# Substitutions in a minibinder against a Claviceps AA1-like domain

The starting design was a 78-residue minibinder that laid its β-strands against the strands and loops of an AA1-like domain-containing protein from Claviceps.

Target sequence: MKASTILSLVGAALVSAAPAVDNTPREKIRELCHITDFFLQKTGEQVTHLSFKLSGRDAQDLLCSADNLPLPYDHKGFVCGDSKYRFGLRPGTEGAEYGLMIAHELGDAFGWWGVGNVPTNCHTAGTGINDVACGQAMNATVGLAW

Starting binder: MVRVEEYEEFYIVRIEVEDEDGNPVTYAFQVPKKEDPNKPRWPVFLWYLGNGERLMYDGEVEAETLEELIEELKKLVQ

Predicted starting complex, target first:
């Protein structure tokens, strides 16, 4: 079995076991990340572009971006530039369409992580009716903890 | 093979398995210590696969002891 196949099994089990509302249930928040300039483009179900700026303990307006997210995208992670921050797109909760998971790697195989919703306004864009662009509707934060 | 490192506020659990080609792959989980030891749900975060891929998974695993948690994690990576 290839490593990517094993990861899919682990990802599904981990996702199904996490009923948490936000970062608060685990422990007190260790870092608060501010999300600005969130922008997402998709064609059909394919997210073709995602970008935002992240400000936290070790970053200010750090650009985070990814193109052509794999499907399913809800377990994939990406590094923000050359930093120790990582992000992943998540389905939103409580009415939001999208959320972001942010992780701040502090050492080998450990750090802080959390998930939060990013409120968006989406509209038809581009050359087809299946082309959608989503901009950030209001400020968003993601609290990180272990 | 399983290796457990204990830190003040969490464990790191590394589980090594073989892929289809016989190559070793290591999963590295961070497992925060529970504030309430009577709650059977453990938060976990998977930081990477042994092939260097960085992935981000969080969840809860139901187990009463750390030893039971490790057995559940072994099932997930197999």
């Amino acid at each position: 079995m290839k490593a990517s196949t094993i990861l899919s099994l682990v990802g599904a089990a981990l996702v199904s076991a996490a009923p948490a509302v936000d970062n608060t249930p685990r422990e007190k928040i260790r870092e608060l990340c501010h999300i600005t300039d969130f922008f997402l483009q998709k064609t059909g179900e394919q997210v073709t572009h995602l970008s935002f700026k992240l400000s936290g303990r070790d970053a200010q307006d750090l650009l985070c971006s990814a193109d052509n997210l794999p499907l399913p995208y809800d377990h994939k992670g990406f590094v923000c530039g050359d930093s120790k921050y990582r992000f992943g797109l998540r389905p939103g909760t409580e009415g939001a369409e999208y959320g972001l998971m942010i992780a701040h790697e502090l050492g080998d195989a450990f750090g802080w992580w959390g998930v939060g919703n990013v409120p968006t306004n989406c509209h038809t864009a581009g050359t087809g009716i299946n082309d959608v662009a989503c901009g950030q509707a209001m400020n968003a934060t993601v609290g990180l903890a272990w | 093979m399983v290796r457990v490192e204990e830190y003040e506020e969490f464990y790191i659990v590394r589980i090594e398995v073989e892929d289809e080609d016989g190559n070793p792959v290591t999963y590295a989980f961070q497992v925060p210590k529970k504030e309430d030891p009577n709650k059977p749900r453990w938060p976990v975060f998977l930081w990477y696969l042994g092939n260097g891929e960085r992935l981000m998974y969080d969840g809860e695993v139901e187990a009463e002891t750390l030893e039971e948690l490790i057995e559940e994690l072994k099932k997930l990576v197999q």

At the centre, binder Trp47 lay across target Ala103, Glu105, Ala109, Phe110 and Gly111. Binder Gln30, Pro32 and Phe45 gathered around target Trp113, while binder Glu9 and Phe10 reached target Trp146. The binder's fifth strand, which included residues 53 to 58, ran past target Lys76, Gly77, Arg86 and Met101.

All structures and outcomes here were computed from predicted interfaces, and none was measured.

## D58E

Binder Asp58, on the fifth strand, rested against target Met101. The D58E mutant was predicted to be better able to bind the target, and it became the working design.

Glu58 kept Met101 and also reached target Trp113. The pose shifted, and binder Arg54 formed a backbone hydrogen bond with target Gly77. With the charge unchanged, the extra methylene probably helped by adding reach.

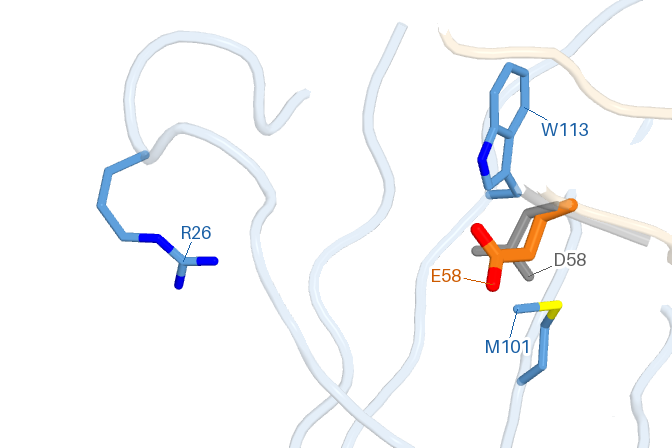
D58E beside target Arg26, Met101 and Trp113, with the old side chain gray, the new one orange and target residues blue. In every panel, a dashed line is a polar contact in that particular model; the discussion ignores those that don't recur across predictions.

## Y48K and M56F

Binder Tyr48, on the fourth strand, hydrogen-bonded to target Asp108 and touched Ala109. Binder Met56 nestled among target Gly77, Arg86, Phe87 and Met101 through Ala103. Together, Y48K and M56F weakened predicted affinity and were dropped.

Lys48 made a salt bridge to Asp108, but Phe56 lost Ile102, Ala103 and the backbone bonds to target His75 and Arg90. The new charge pair apparently did not offset the poorer fit.

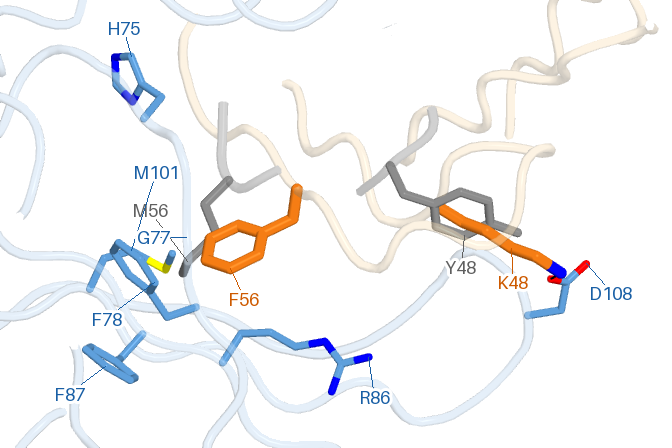
Y48K and M56F, with target residues including Gly77, Arg86, Met101 and Asp108.

## M56F

Here the binder was altered by M56F alone, replacing the same well-surrounded methionine. Its modelled grip on the target loosened, so Met56 stayed.

The ring touched target Gly77, Arg86 and Met101, but the other packing and both backbone bonds were gone. In this background, a rigid ring seemed to follow the surface less well than flexible methionine.

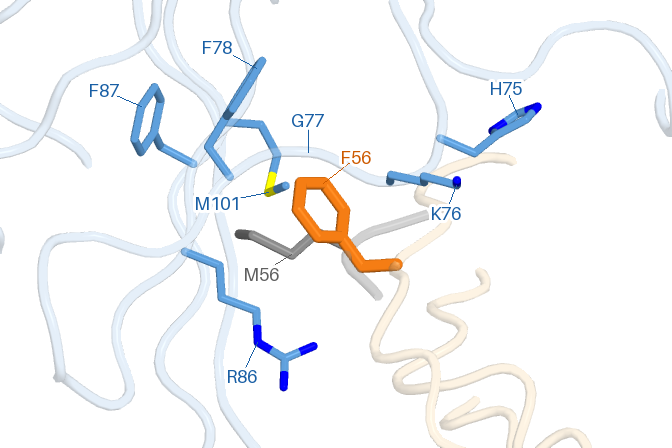
M56F near target Gly77, Arg86 and Met101, with the old binder laid onto the new pose.

## Q30Y and F45Y

Binder Gln30, on the third strand, touched target Phe110 and Trp113 and hydrogen-bonded to the Gly111 backbone. Binder Phe45 lay on target Ala103 and Trp113. Predicted affinity after Q30Y and F45Y was sharply reduced, and the pair was discarded.

No reliable binding arrangement emerged. Added bulk at 30 or a buried hydroxyl at 45 could have been responsible, but the two were never separated.

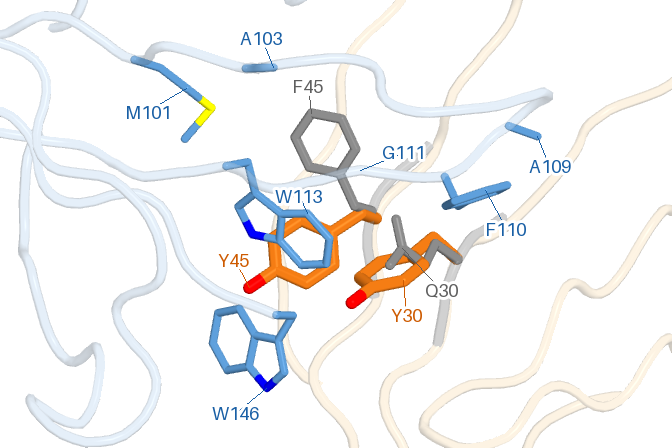
Q30Y and F45Y laid onto the earlier design's pose, near target Ala103, Phe110, Gly111 and Trp113.

## E9Q, L55R and M56D

Binder Glu9, in a loop, formed a salt bridge with target Arg30. The backbone of binder Leu55 bonded to target Arg86, next to where Met56 packed. The triple mutant was expected to be less able to bind and was not kept.

Gln9 hydrogen-bonded to target Arg30 and Trp146, Arg55 found no lasting partner, and Asp56 paired with Arg86 while losing Phe87, Ile102 and Ala103. Trading nonpolar packing for charge may have been costly, though any of the three could have contributed.

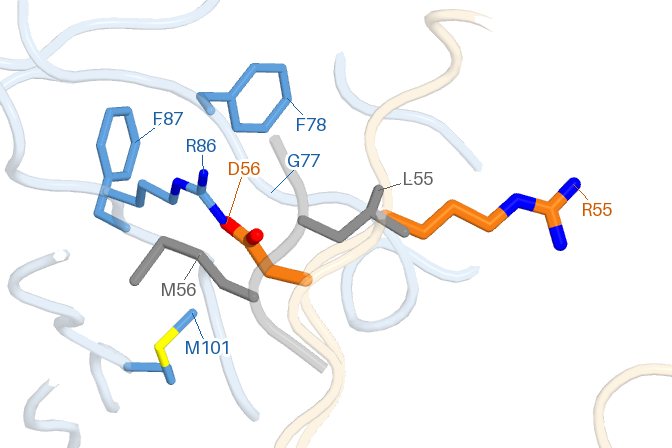
M56D and L55R near target Gly77, Arg86 and Met101, with the old binder laid onto the new pose.

## R54Y

Binder Arg54 made a salt bridge with target Glu105 but also sat against the like-charged target Arg86. R54Y left computed affinity about as it was, and the working design stood.

Tyr54 retained the backbone bond to target Gly77 and leaned on Val79 and Arg86. Relief of repulsion and new packing may have roughly balanced the lost salt bridge.

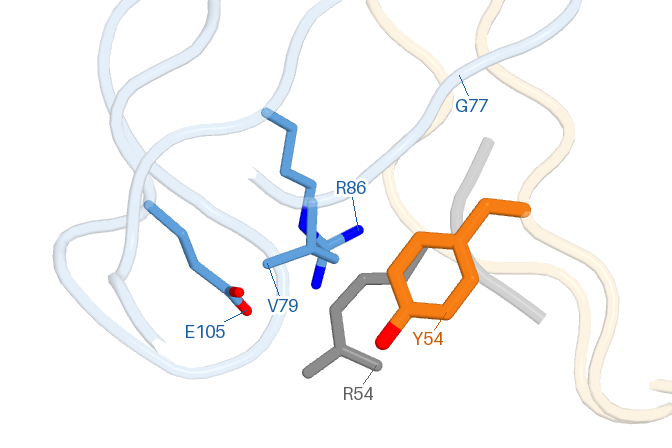
R54Y among target Gly77, Val79, Arg86 and Glu105.

## F10L, A28E and E58I

Binder Phe10, on the second strand, touched target Phe110. Binder Ala28 grazed target Ala109, and binder Glu58 lay on target Met101 and Trp113. With all three replaced, the predicted grip loosened, and the mutant was set aside.

Leu10 moved to target Trp146 and Glu28 met Ala109, while Ile58 only brushed target Leu14. Binder Gln30 and Pro32 also left Trp113, so uncovering that tryptophan was a plausible cause.

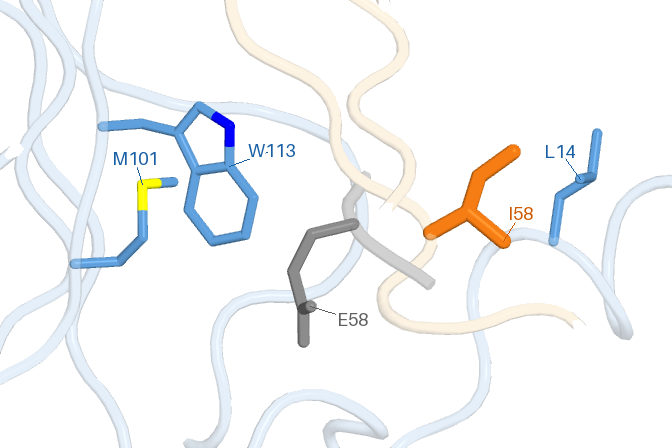
E58I with target Leu14, Met101 and Trp113.

## P32F

Binder Pro32, on the third strand, sat against both Trp113 and Trp146 of the target. Predicted affinity after P32F fell steeply, and proline was retained.

The mutant could not be placed on the target with confidence. Phenylalanine was probably too large for the space beside the tryptophans, and losing proline's backbone constraint may also have mattered.

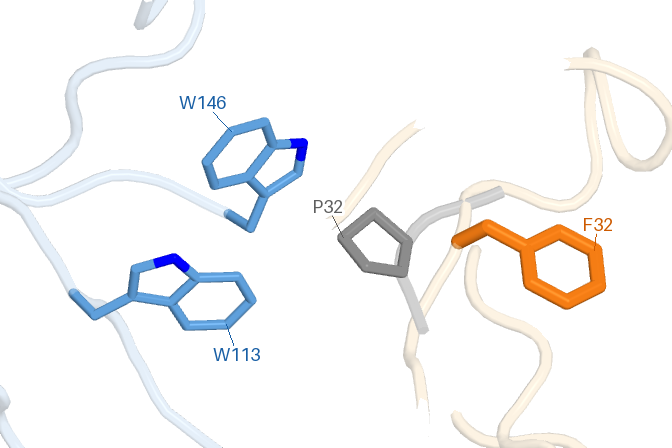
P32F laid onto the earlier design's pose, beside target Trp113 and Trp146.

## F10L and M56F

Binder Phe10 still touched target Phe110, and binder Met56 still filled the patch around target Arg86 and Met101. The F10L and M56F mutant was predicted to bind better and became the working design.

Leu10 settled on target Trp146, as did binder Glu9 and Gln30 in the shifted pose. Phe56 touched target Gly77 and Arg86 and kept the backbone bond to Arg90. Since M56F alone had been unfavourable, Leu10 presumably outweighed its cost or allowed a pose that suited the ring. Gln30 and Pro32 left target Trp113 here too, so their departure could not by itself explain the result with F10L, A28E and E58I.

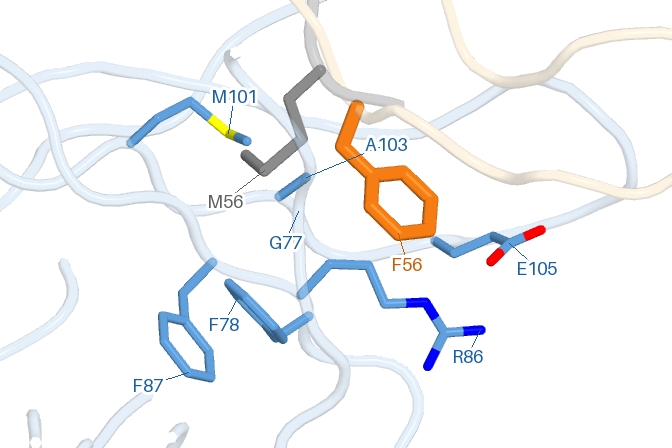
M56F with target residues including Gly77, Arg86, Phe87 and Met101.

## L55I

Binder Leu55 now only skimmed target His75, Lys76 and Gly77. L55I left predicted affinity essentially unchanged and was not adopted.

Ile55 picked up target Leu7, while binder Tyr57 lost that residue and binder Leu49 lost target Ile6. It looked like an even exchange of peripheral contacts.

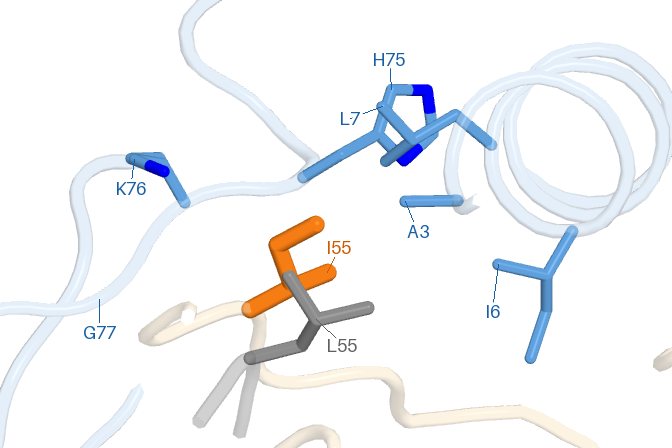
L55I near target Ile6, Leu7, His75 and Lys76.

## W47I, N51D and E58N

Binder Trp47, on the fourth strand, covered its patch from target Ala103 to Gly111, whereas the binder's loop residue Asn51 had no stable contact. Binder Glu58 by now formed a salt bridge with target Arg90 and touched Met101, Trp113 and Val115. These three substitutions greatly loosened the modelled grip and were rejected.

The prediction gave no dependable complex. Loss of the broad indole was a likely cause, although removing the charge at 58 may have added to it.

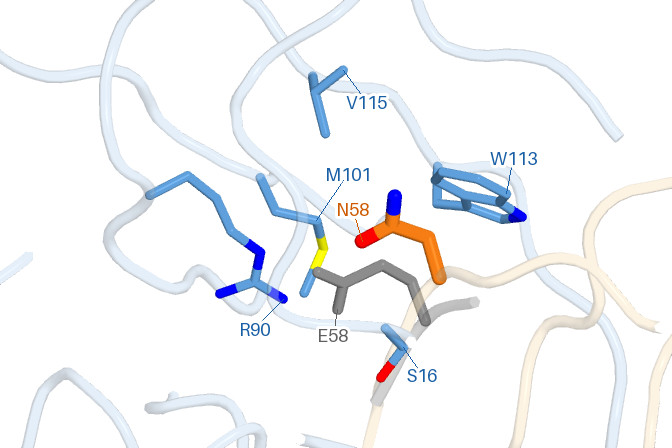
E58N with target Arg90, Met101, Trp113 and Val115.

## W47S and L76E

This mutant again replaced the central Trp47, along with Leu76 in the binder's helix, which touched target Ala13 and Leu14. Computed affinity after W47S and L76E was much reduced, and neither was kept.

Neither new residue held a steady contact. Serine cannot span the surface that tryptophan covers, and both mutants lacking Trp47 fared badly, which suggested an anchoring role without isolating it.

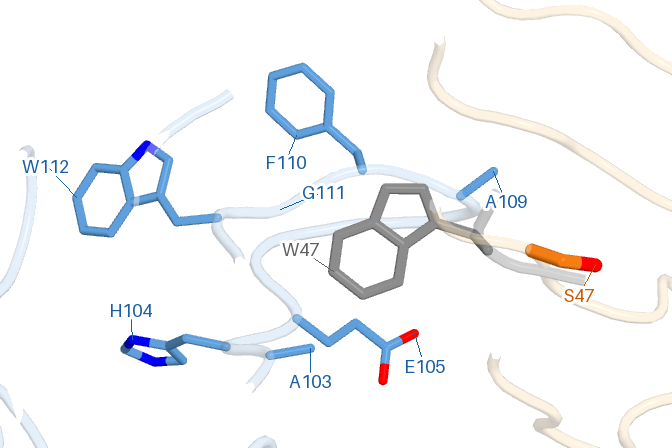
W47S facing target Ala103, Glu105, Ala109, Phe110 and Gly111.

## R14L and V44F

Binder Arg14, on the second strand, formed a salt bridge with target Asp108, and binder Val44 lay at the fringe of target Leu14 and Trp113. The double mutant was predicted to be less able to bind, leaving the working design in place.

The new leucine made no lasting contact, and Phe44 merely grazed target Ala17 and Trp113. As the pose shifted, binder Phe56 lost target Gly77 and Arg90. Salt bridges appeared elsewhere but apparently did not repay these losses.

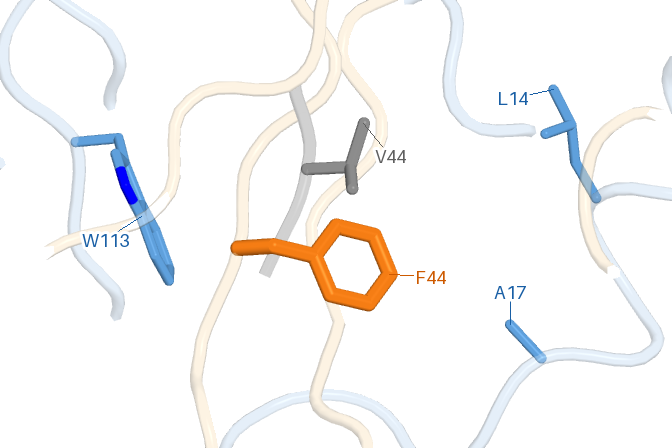
V44F near target Leu14, Ala17 and Trp113.

## F56M and E58D

Binder Phe56 lay on target Gly77 and Arg86, and binder Glu58 on target Arg90, Met101, Trp113 and Val115. Restoring both starting residues left expected affinity about the same, so Phe56 and Glu58 stayed.

Met56 added target Met101 and a backbone bond to His75. Asp58 kept the Arg90 salt bridge but no longer reached Val115. The effects may have cancelled, or both may have been small with Leu10 present.

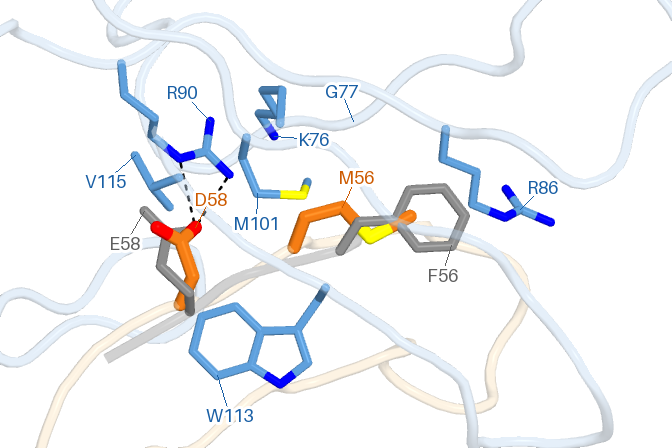
F56M and E58D with target Gly77, Arg86, Arg90, Met101, Trp113 and Val115.

## Y48K, R54W and L55I

Binder Tyr48 touched target Ala109, binder Arg54 paired with target Glu105, and binder Leu55 hovered near target His75 through Gly77. When the binder was altered by Y48K, R54W and L55I, its predicted grip tightened greatly. This became the working design.

Trp54 spread over target Gly77, Glu105 and Ala109 and bonded backbone to backbone with Gly77. Ile55 met target His75, binder Phe56 gained a backbone bond to that histidine, and Lys48 had no steady partner. The indole plausibly helped seat the fifth strand, packing on residues that tyrosine at 54 had not. L55I alone had been neutral, but R54W was never tried alone, so the gain belonged to the combination.

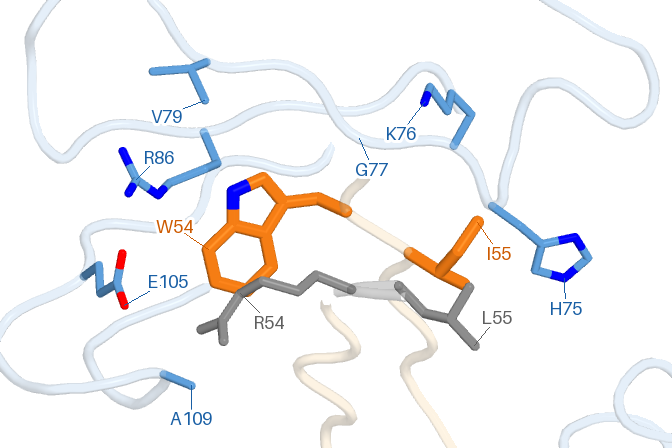
R54W and L55I with target residues including His75, Gly77, Glu105 and Ala109.

## Y57S

Binder Tyr57, on the fifth strand, rested against target His75. Predicted affinity after Y57S was reduced, and tyrosine was kept.

The pose shifted, leaving Ser57 in only glancing contact with target Arg90. Serine was probably too small to replace the ring's packing against the histidine.

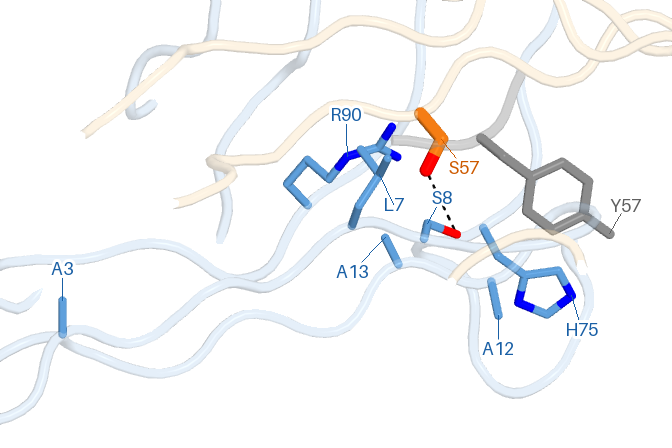
Y57S with target residues including Leu7, His75 and Arg90.

## The final design and what the target favoured

The best design carried F10L, Y48K, R54W, L55I, M56F and D58E. It was predicted to bind far better than the start, with a confidently modelled interface.

Final binder: MVRVEEYEELYIVRIEVEDEDGNPVTYAFQVPKKEDPNKPRWPVFLWKLGNGEWIFYEGEVEAETLEELIEELKKLVQ

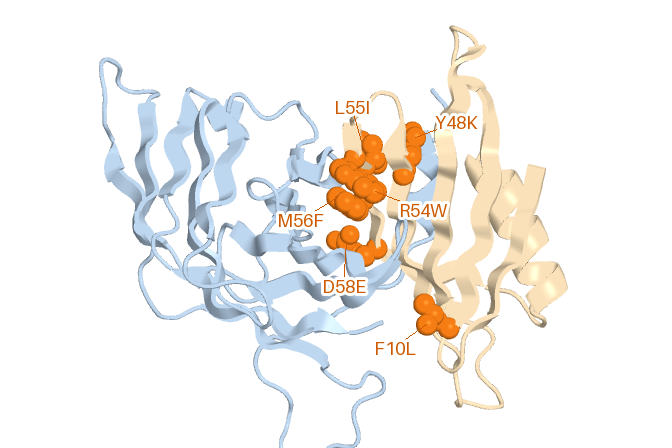
The whole final complex, with the target pale blue, the binder pale orange and side chains that differ from the start as orange spheres.

The predictions favoured a sheet presenting broad aromatic side chains: Trp47 over target Ala103, Phe110 and Gly111, and Trp54 alongside it on target Gly77, Glu105 and Ala109. They also favoured a fifth strand bonded by its backbone to target His75 and Gly77, with Tyr57 against that histidine and an acidic residue at 58 near target Arg90. Binder position 56 suited a hydrophobic side chain, methionine or phenylalanine depending on the background.

Around target Trp113 and Trp146, the preferred binder set was Leu10, Gln30, Pro32 and Phe45, with binder Glu9 and Arg14 supplying polar contacts to target Arg30 and Asp108. The predictions argued most directly against a bulky ring at 32 and a small polar residue at 57. From combined substitutions only, they also cautioned against shrinking Trp47, placing tyrosines at 30 and 45, putting a charge at 56, or removing the charges at 14 and 58.